The target was a nitroreductase from Actinomycetota, or possibly one domain of it: MPKAPAPTSRYWKLQRQLTRLNTFLFRKTGGKVGGSYFGGAPVLLLHHVGRKSGEARISPLIYLDDAPRLVVVASKGGVDAHPAWFHNLTAMATTEVELPGGERRRVRPHVAEGAERARLWDRAVAIYKTYAAYATYTERTIPVVVLEPADATPTE

The starting design was a 91-residue minibinder: SEAEREARTDRQAIAALDQVERRFFDAVARHDLDAAGAQRVLEGLVLEFVDHLARIMSRDSRRRLLAHLIEYGGSAFSPASFEGMRRRLEQ

Modelled complex:
Amino acid sequence: MPKAPAPTSRYWKLQRQLTRLNTFLFRKTGGKVGGSYFGGAPVLLLHHVGRKSGEARISPLIYLDDAPRLVVVASKGGVDAHPAWFHNLTAMATTEVELPGGERRRVRPHVAEGAERARLWDRAVAIYKTYAAYATYTERTIPVVVLEPADATPTE
Amino acid sequence: SEAEREARTDRQAIAALDQVERRFFDAVARHDLDAAGAQRVLEGLVLEFVDHLARIMSRDSRRRLLAHLIEYGGSAFSPASFEGMRRRLEQ
Repeated sequence: MPKAPAPTSRYWKLQRQLTRLNTFLFRKTGGKVGGSYFGGAPVLLLHHVGRKSGEARISPLIYLDDAPRLVVVASKGGVDAHPAWFHNLTAMATTEVELPGGERRRVRPHVAEGAERARLWDRAVAIYKTYAAYATYTERTIPVVVLEPADATPTE
Repeated sequence: SEAEREARTDRQAIAALDQVERRFFDAVARHDLDAAGAQRVLEGLVLEFVDHLARIMSRDSRRRLLAHLIEYGGSAFSPASFEGMRRRLEQ
């Protein structure tokens, strides 16, 4: 899988337009369209808020179902910078995701570390093997973000 | 120069995708399309756009567009429709 090009203003608009189309189709179909990546890895819609702008944003992301938790990976195609949604999400106490089938779920994010990160990374690669290639493109440790059910009391 | 040609081609690609988006949502609103109909309309519009751009873009520009369609469009299109886009952009 080729490395994604560095963002430019023209590609930012392309990303935004593809996201709008994906979100519309996802919502219209309950995720039957827009809810799987190339017909394989499942996709959720992540709600997040721009840290500086305050604008509500939605990002379609591949996820791992690690019941009762969900896991998303801040790969950005292996580029050296973390994606904007990662920074936005980690600044929020909770947010909402939309899942295939139409479920909306409130979640509490945390960044996986140590053994937890290692285990979840291996599972993420199992559902989308391209993550292993992305890890070879950069020296940054690609964040693995766990989305806990927000109505459950987290284990402290 | 090659840089100037690529910048012009990139602007044309963005403008064409703006038109795809506009025409898609106009069609959905005008005809109350179901999910399959909306997807077929979108895929037809995007294939037309890709076919046009493939004829005017350099090989490097086509490869970069394809990489972005993979990264940001892989959930929006059916695998069969995406294969058609890939073939046009890789020639």

The site followed a target helix from Ser9 to Thr29, where Leu14, Leu18, Leu21, Phe24 and Leu25 formed a nonpolar strip bordered by basic residues such as Arg10, Lys13 and Arg20. It continued into a target loop bearing Val33, Tyr37 and Phe38. All structures and binding outcomes described here came from computation, not from measurement.

The first change, p.Phe82Val, shortened a side chain in binder helix 4 that had rested against target Phe38. Compared with the starting design, this variant was predicted to be the weaker binder, and it was set aside. Its position on the target could not be modelled reliably, so its contacts were unknown. Valine was probably too short to replace the contact between aromatic rings.

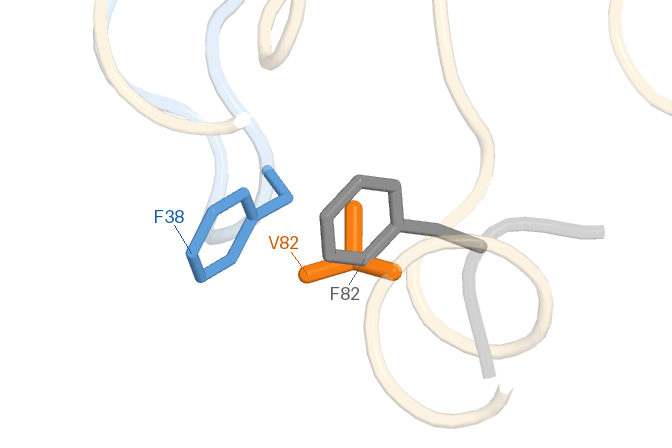
The p.Phe82Val change beside target Phe38, with the old side chain in gray, the new one in orange and the target residue in blue. In every panel, a dashed line is a polar contact in that particular model; only those that persist from model to model count as bonds in the text.

In the binder loop after helix 3, p.Ala76Ile replaced an alanine that touched target Asn22 and hydrogen-bonded to it through the backbone. The variant was predicted to bind far more strongly and became the best design so far. Ile76 lay against target Leu18 and Asn22, suggesting that the larger nonpolar group filled space alanine had left open. Elsewhere, binder Asp18 gained a salt bridge to target Lys13, while binder Glu21 and Ser61 gained hydrogen bonds to target Gln17 and Tyr11, respectively.

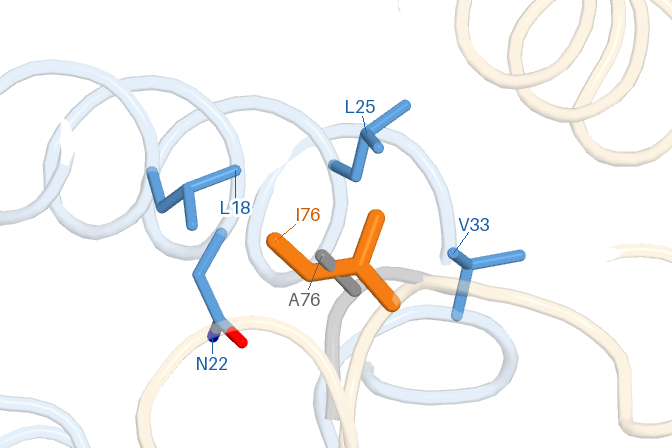
The p.Ala76Ile change with target Leu18, Asn22, Leu25 and Val33.

Next, p.Glu71Ser altered a helix 3 glutamate that only grazed target Tyr37, Lys76, Gly77 and Tyr134. With serine in place, predicted binding fell, and Glu71 was kept. Ser71 hydrogen-bonded to target Tyr134 and, through the backbone, to Tyr37, while binder Ile76 moved from target Leu18 to Leu25. These contacts did not explain the decline, a reminder that extra hydrogen bonds need not improve a design.

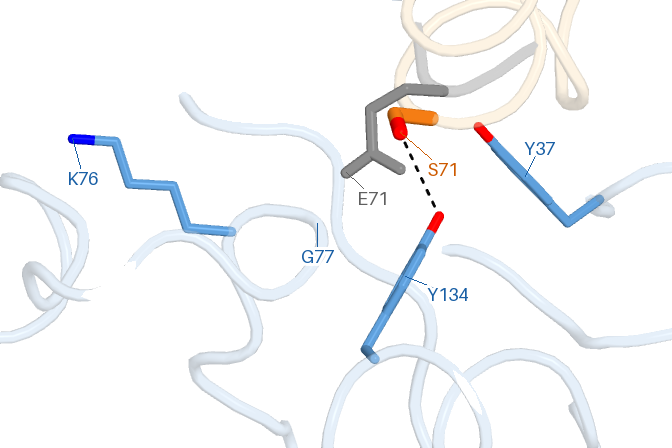
The p.Glu71Ser change with target Tyr37, Lys76, Gly77 and Tyr134.

At the end of helix 3, p.Gly74Ser replaced a glycine whose backbone was hydrogen-bonded to that of target Phe38. Modelled binding was weaker than for the best design so far, so the glycine stayed. Ser74 touched target Tyr37, but the backbone bond was gone, as were nonpolar contacts made by binder Leu42, Ile70 and Ile76. Having no side chain probably let glycine bring the two backbones close enough to pair.

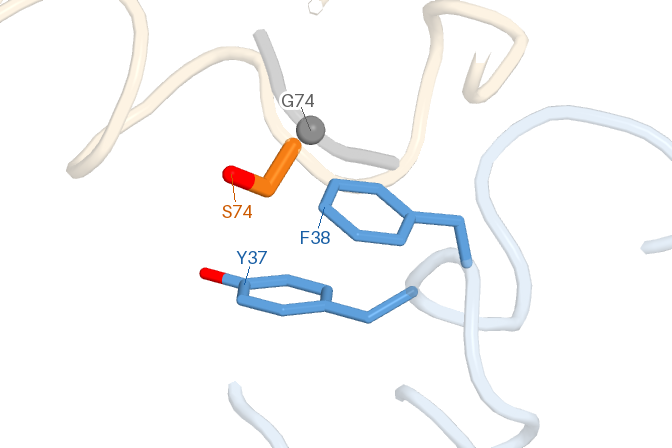
The p.Gly74Ser change with target Tyr37 and Phe38.

The change p.Ile76Lys put a charge where the binder's isoleucine had met target Leu18 and Asn22. As a result, a great deal of predicted affinity was lost, and Ile76 was retained. No trustworthy arrangement of the complex emerged. Taken together, alanine, isoleucine and lysine suggested that this position needed nonpolar bulk, since a charged group is costly to withdraw from water.

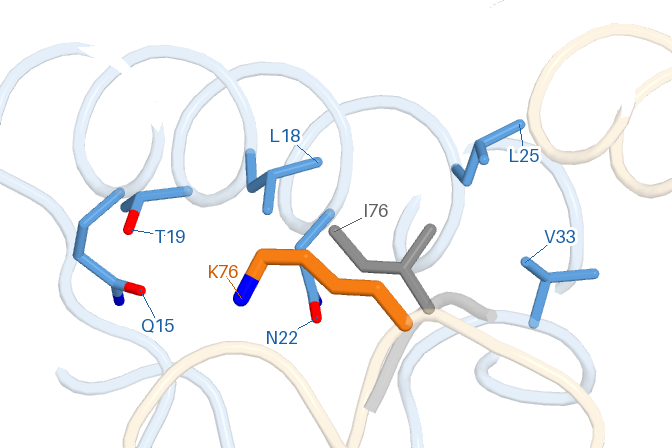
The p.Ile76Lys change with target Gln15, Leu18, Thr19, Asn22, Leu25 and Val33.

In binder helix 1, p.Asp18Ala removed the carboxylate that paired with target Lys13. The binder appeared in the model to hold the target less tightly, and the change was dropped. Ala18 hardly reached target Gln17, and the hydrogen bonds from binder Glu21 to target Gln17 and from binder Ser61 to target Tyr11 disappeared. The salt bridge had probably helped to position helix 1 along the basic edge of the site.

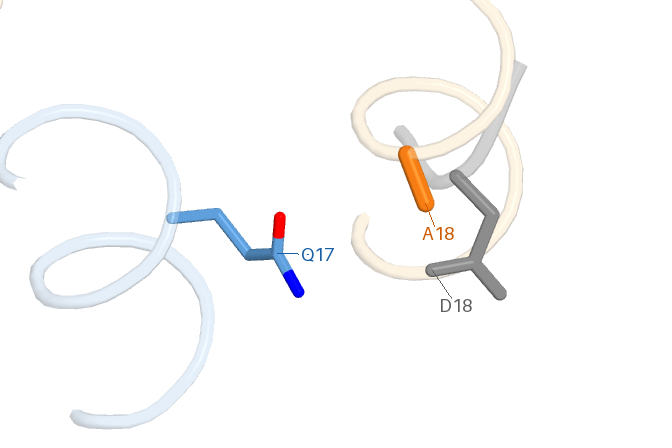
The p.Asp18Ala change near target Gln17, with the earlier binder superimposed on the new pose.

In helix 3, p.Tyr72Ser replaced a tyrosine that hydrogen-bonded to target Gln15 and lay across Gln15 and Leu18. Against the best design so far, this variant was predicted to be much the weaker binder, so Tyr72 remained. Ser72 still touched target Leu18 but no longer engaged Gln15, and losses elsewhere included the salt bridge from binder Asp18. Serine retained a hydroxyl but presumably lacked the ring's reach and surface.

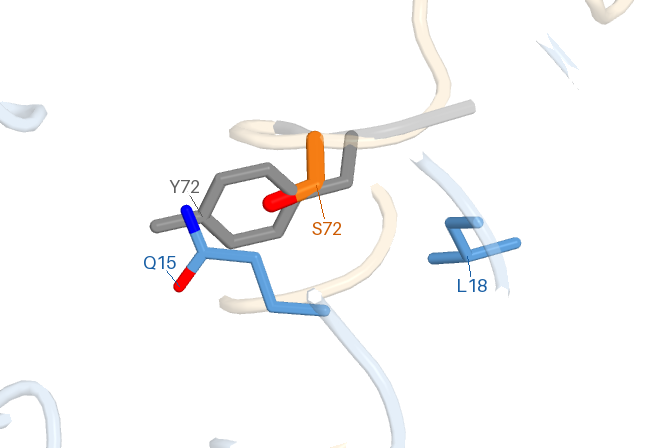
The p.Tyr72Ser change with target Gln15 and Leu18.

The neighboring change, p.Gly73Ser, added a side chain where the binder had only skimmed target Leu18. This variant was expected to bind far less strongly and was not carried forward. Ser73 contacted target Leu18, but binder Leu42, Ile70 and Ile76 lost their respective contacts with target Leu21, Phe38 and Leu18. Even a small polar group may have wedged the closely fitted surfaces apart.

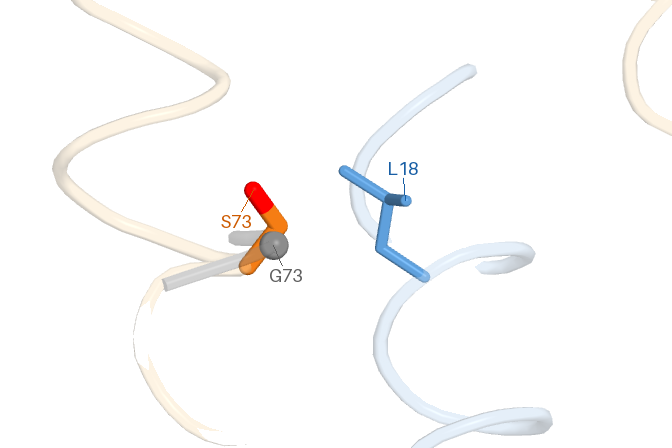
The p.Gly73Ser change with target Leu18.

In the loop between binder helices 1 and 2, p.Leu33Gln altered a residue that made a backbone hydrogen bond to target Lys28. With glutamine in place, computed binding stayed about level, and Leu33 was kept. Gln33 made only marginal contact with that lysine. The leucine side chain had not been part of the interface, which may explain why a polar replacement was tolerated.

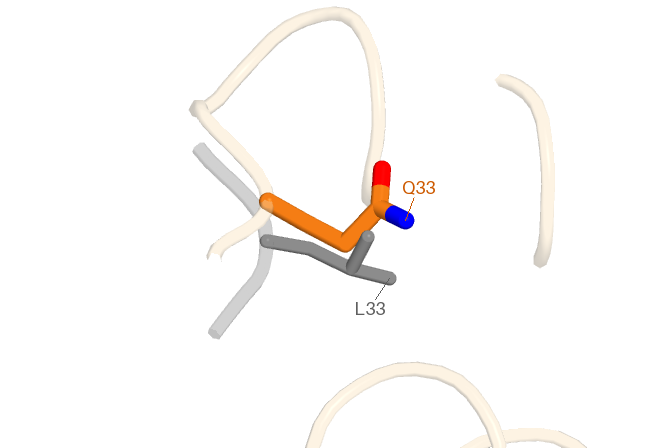
The p.Leu33Gln change, with no target residue near enough to be shown.

Back in helix 3, p.Ile70Arg replaced an isoleucine that leaned on target Phe38 and made a backbone hydrogen bond to target Tyr37. Predicted binding was stronger than for the best design so far, and Arg70 was carried forward with Ile76. Arginine preserved both interactions, while binder Pro79 gained contact with target Phe38 and binder Ile76 shifted from target Leu18 to Leu25. Arginine's long hydrocarbon stem could plausibly stand in for isoleucine. No new salt bridge appeared, so the benefit may have come from the adjusted fit nearby.

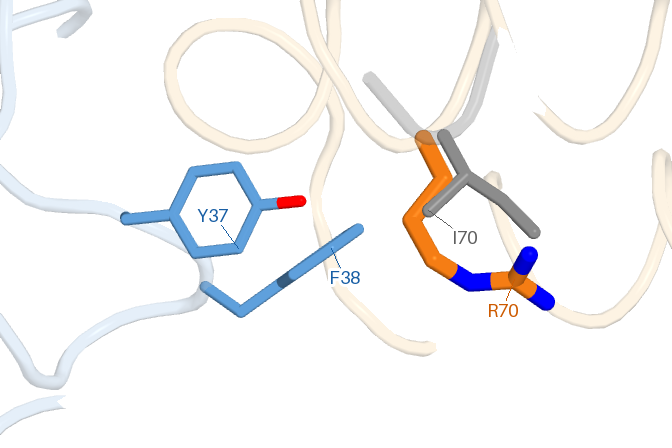
The p.Ile70Arg change with target Tyr37 and Phe38.

In helix 1, p.Phe25Asp exchanged a ring that sat against target Leu21 and Phe24 for a short acidic side chain. The result was a large loss of predicted affinity, and Phe25 stayed. Asp25 formed a salt bridge with target Arg20 but gave up the ring's contacts. The charge pair evidently could not make up for leaving this part of the nonpolar strip uncovered.

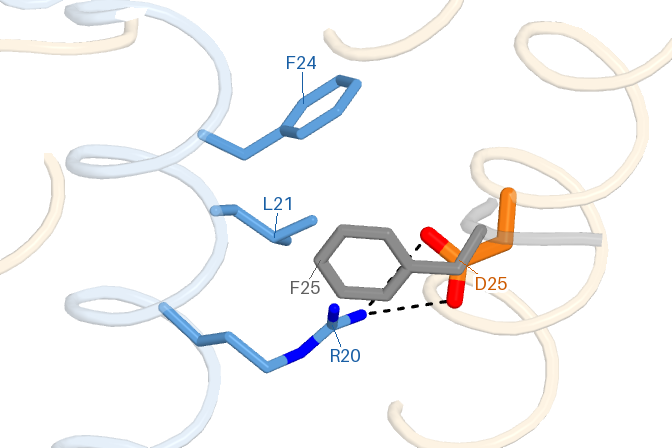
The p.Phe25Asp change with target Arg20, Leu21 and Phe24.

The change p.Tyr72Gly removed the whole binder side chain that bonded to target Gln15 and covered Leu18. In the prediction, the binder held the target less tightly, so tyrosine was again retained. Gly72 scarcely met either residue, although binder Leu65 reached target Tyr11, and binder His68 touched target Pro5 and hydrogen-bonded to Gln15. Those contacts may have made this loss milder than with serine, but the two changes were made in different backgrounds. Both pointed to a need for the large side chain.

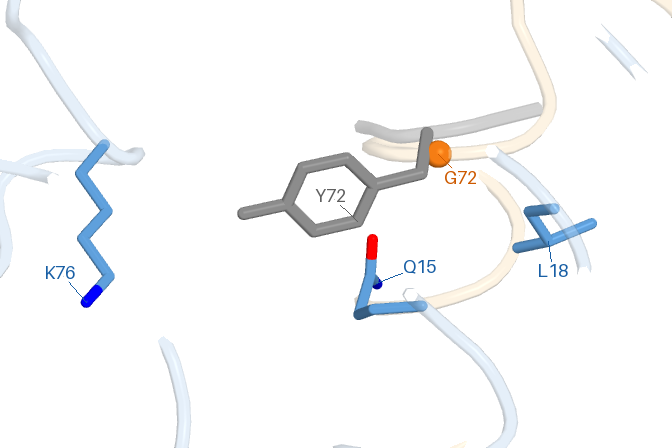
The p.Tyr72Gly change with target Gln15, Leu18 and Lys76.

In binder helix 2, p.Ala38Leu enlarged a residue that had only brushed target Leu25. Versus the best design so far, this variant was predicted to be the stronger binder, and Leu38 joined Ile76 and Arg70. Leu38 settled against target Leu25, and binder Ala35 gained contact with target Lys32, although the backbone bond from binder Leu33 to target Lys28 was lost. Leucine probably closed a gap over the nonpolar strip.

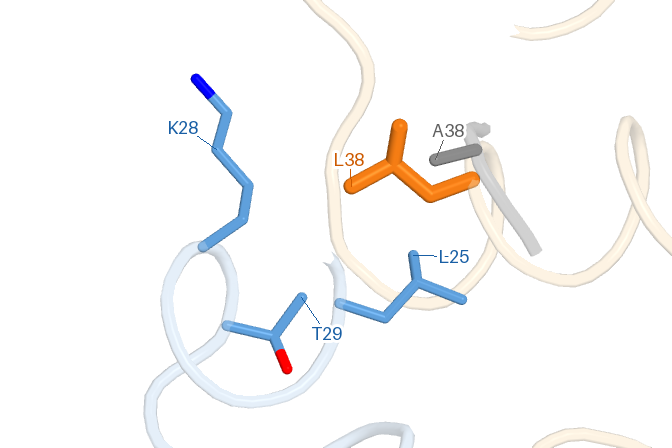
The p.Ala38Leu change with target Leu25, Lys28 and Thr29.

In helix 3, p.Arg64Leu replaced an arginine that lay against target Tyr11. The variant was predicted to bind about as strongly, and Arg64 was kept. Leu64 maintained that contact and added target Pro5, while binder Ala13 lost touch with target Arg10. Either side chain seemed able to supply a hydrocarbon surface for the tyrosine.

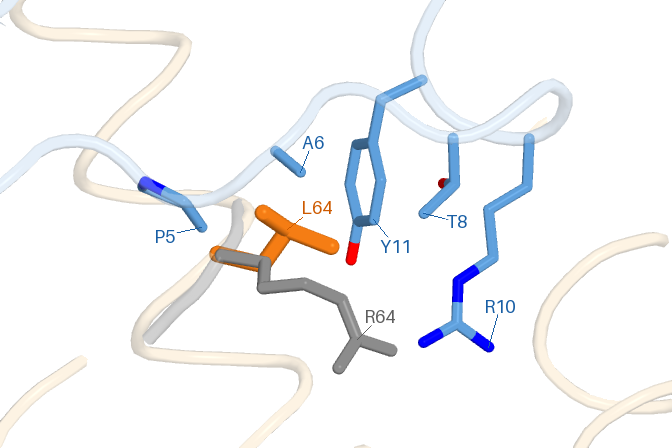
The p.Arg64Leu change with target Pro5, Ala6, Thr8, Arg10 and Tyr11.

In helix 1, p.Asp10Trp replaced an aspartate that sat against target Arg10 and formed a salt bridge with it. The modelled binder appeared to hold the target about as tightly, so Asp10 remained. Trp10 spread over target Arg10, Tyr11 and Leu14, but the salt bridges to that arginine from binder positions 6 and 10 vanished. The added surface contact may have roughly balanced the lost charge pairing.

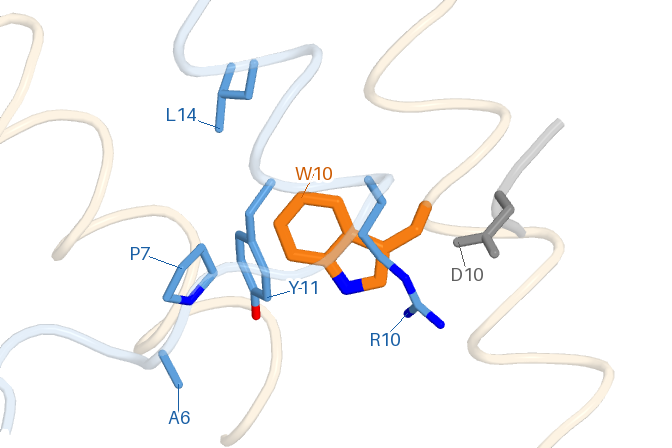
The p.Asp10Trp change with target Ala6, Pro7, Arg10, Tyr11 and Leu14.

The best design overall combined p.Ala38Leu, p.Ile70Arg and p.Ala76Ile, had a confidently modelled interface, and was predicted to bind far more strongly than the starting design: SEAEREARTDRQAIAALDQVERRFFDAVARHDLDAAGLQRVLEGLVLEFVDHLARIMSRDSRRRLLAHLREYGGSIFSPASFEGMRRRLEQ

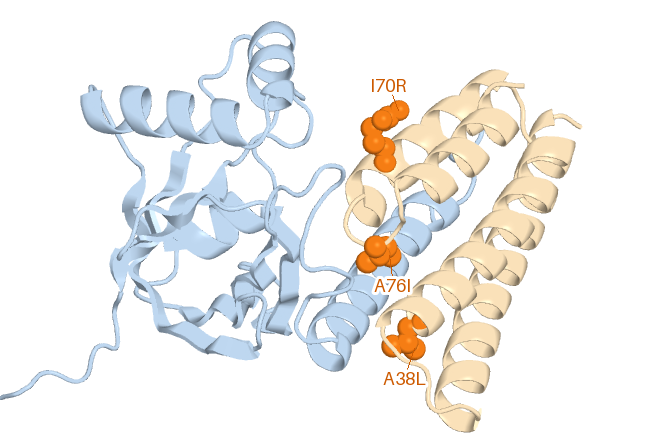
The whole final complex, with the target in pale blue, the binder in pale orange and the side chains that differ from the start as orange spheres.

For this target, the predictions favored a binder that covered the nonpolar strip with large hydrophobic side chains. Binder Phe25 lay over target Leu21 and Phe24, binder Leu38 met target Leu25, and binder Tyr72 spanned target Gln15 and Leu18. Binder Ile76, which brought the largest predicted gain, finished among target Asn22, Leu25 and Val33. Beside target Tyr37 and Phe38, the favored binder residues were Gly74 for backbone pairing, an aromatic ring at 82 and arginine over isoleucine at 70. An acid at binder position 18 suited target Lys13, while binder positions 10, 33 and 64 tolerated the replacements tried.

The predictions argued against aspartate at binder position 25 or lysine at 76, against shortening binder Asp18, Glu71, Tyr72 or Phe82, and against adding even a serine side chain at Gly73 or Gly74. They favored extra nonpolar bulk where there seemed to be room over the strip, provided the neighboring salt bridges and backbone pairing survived.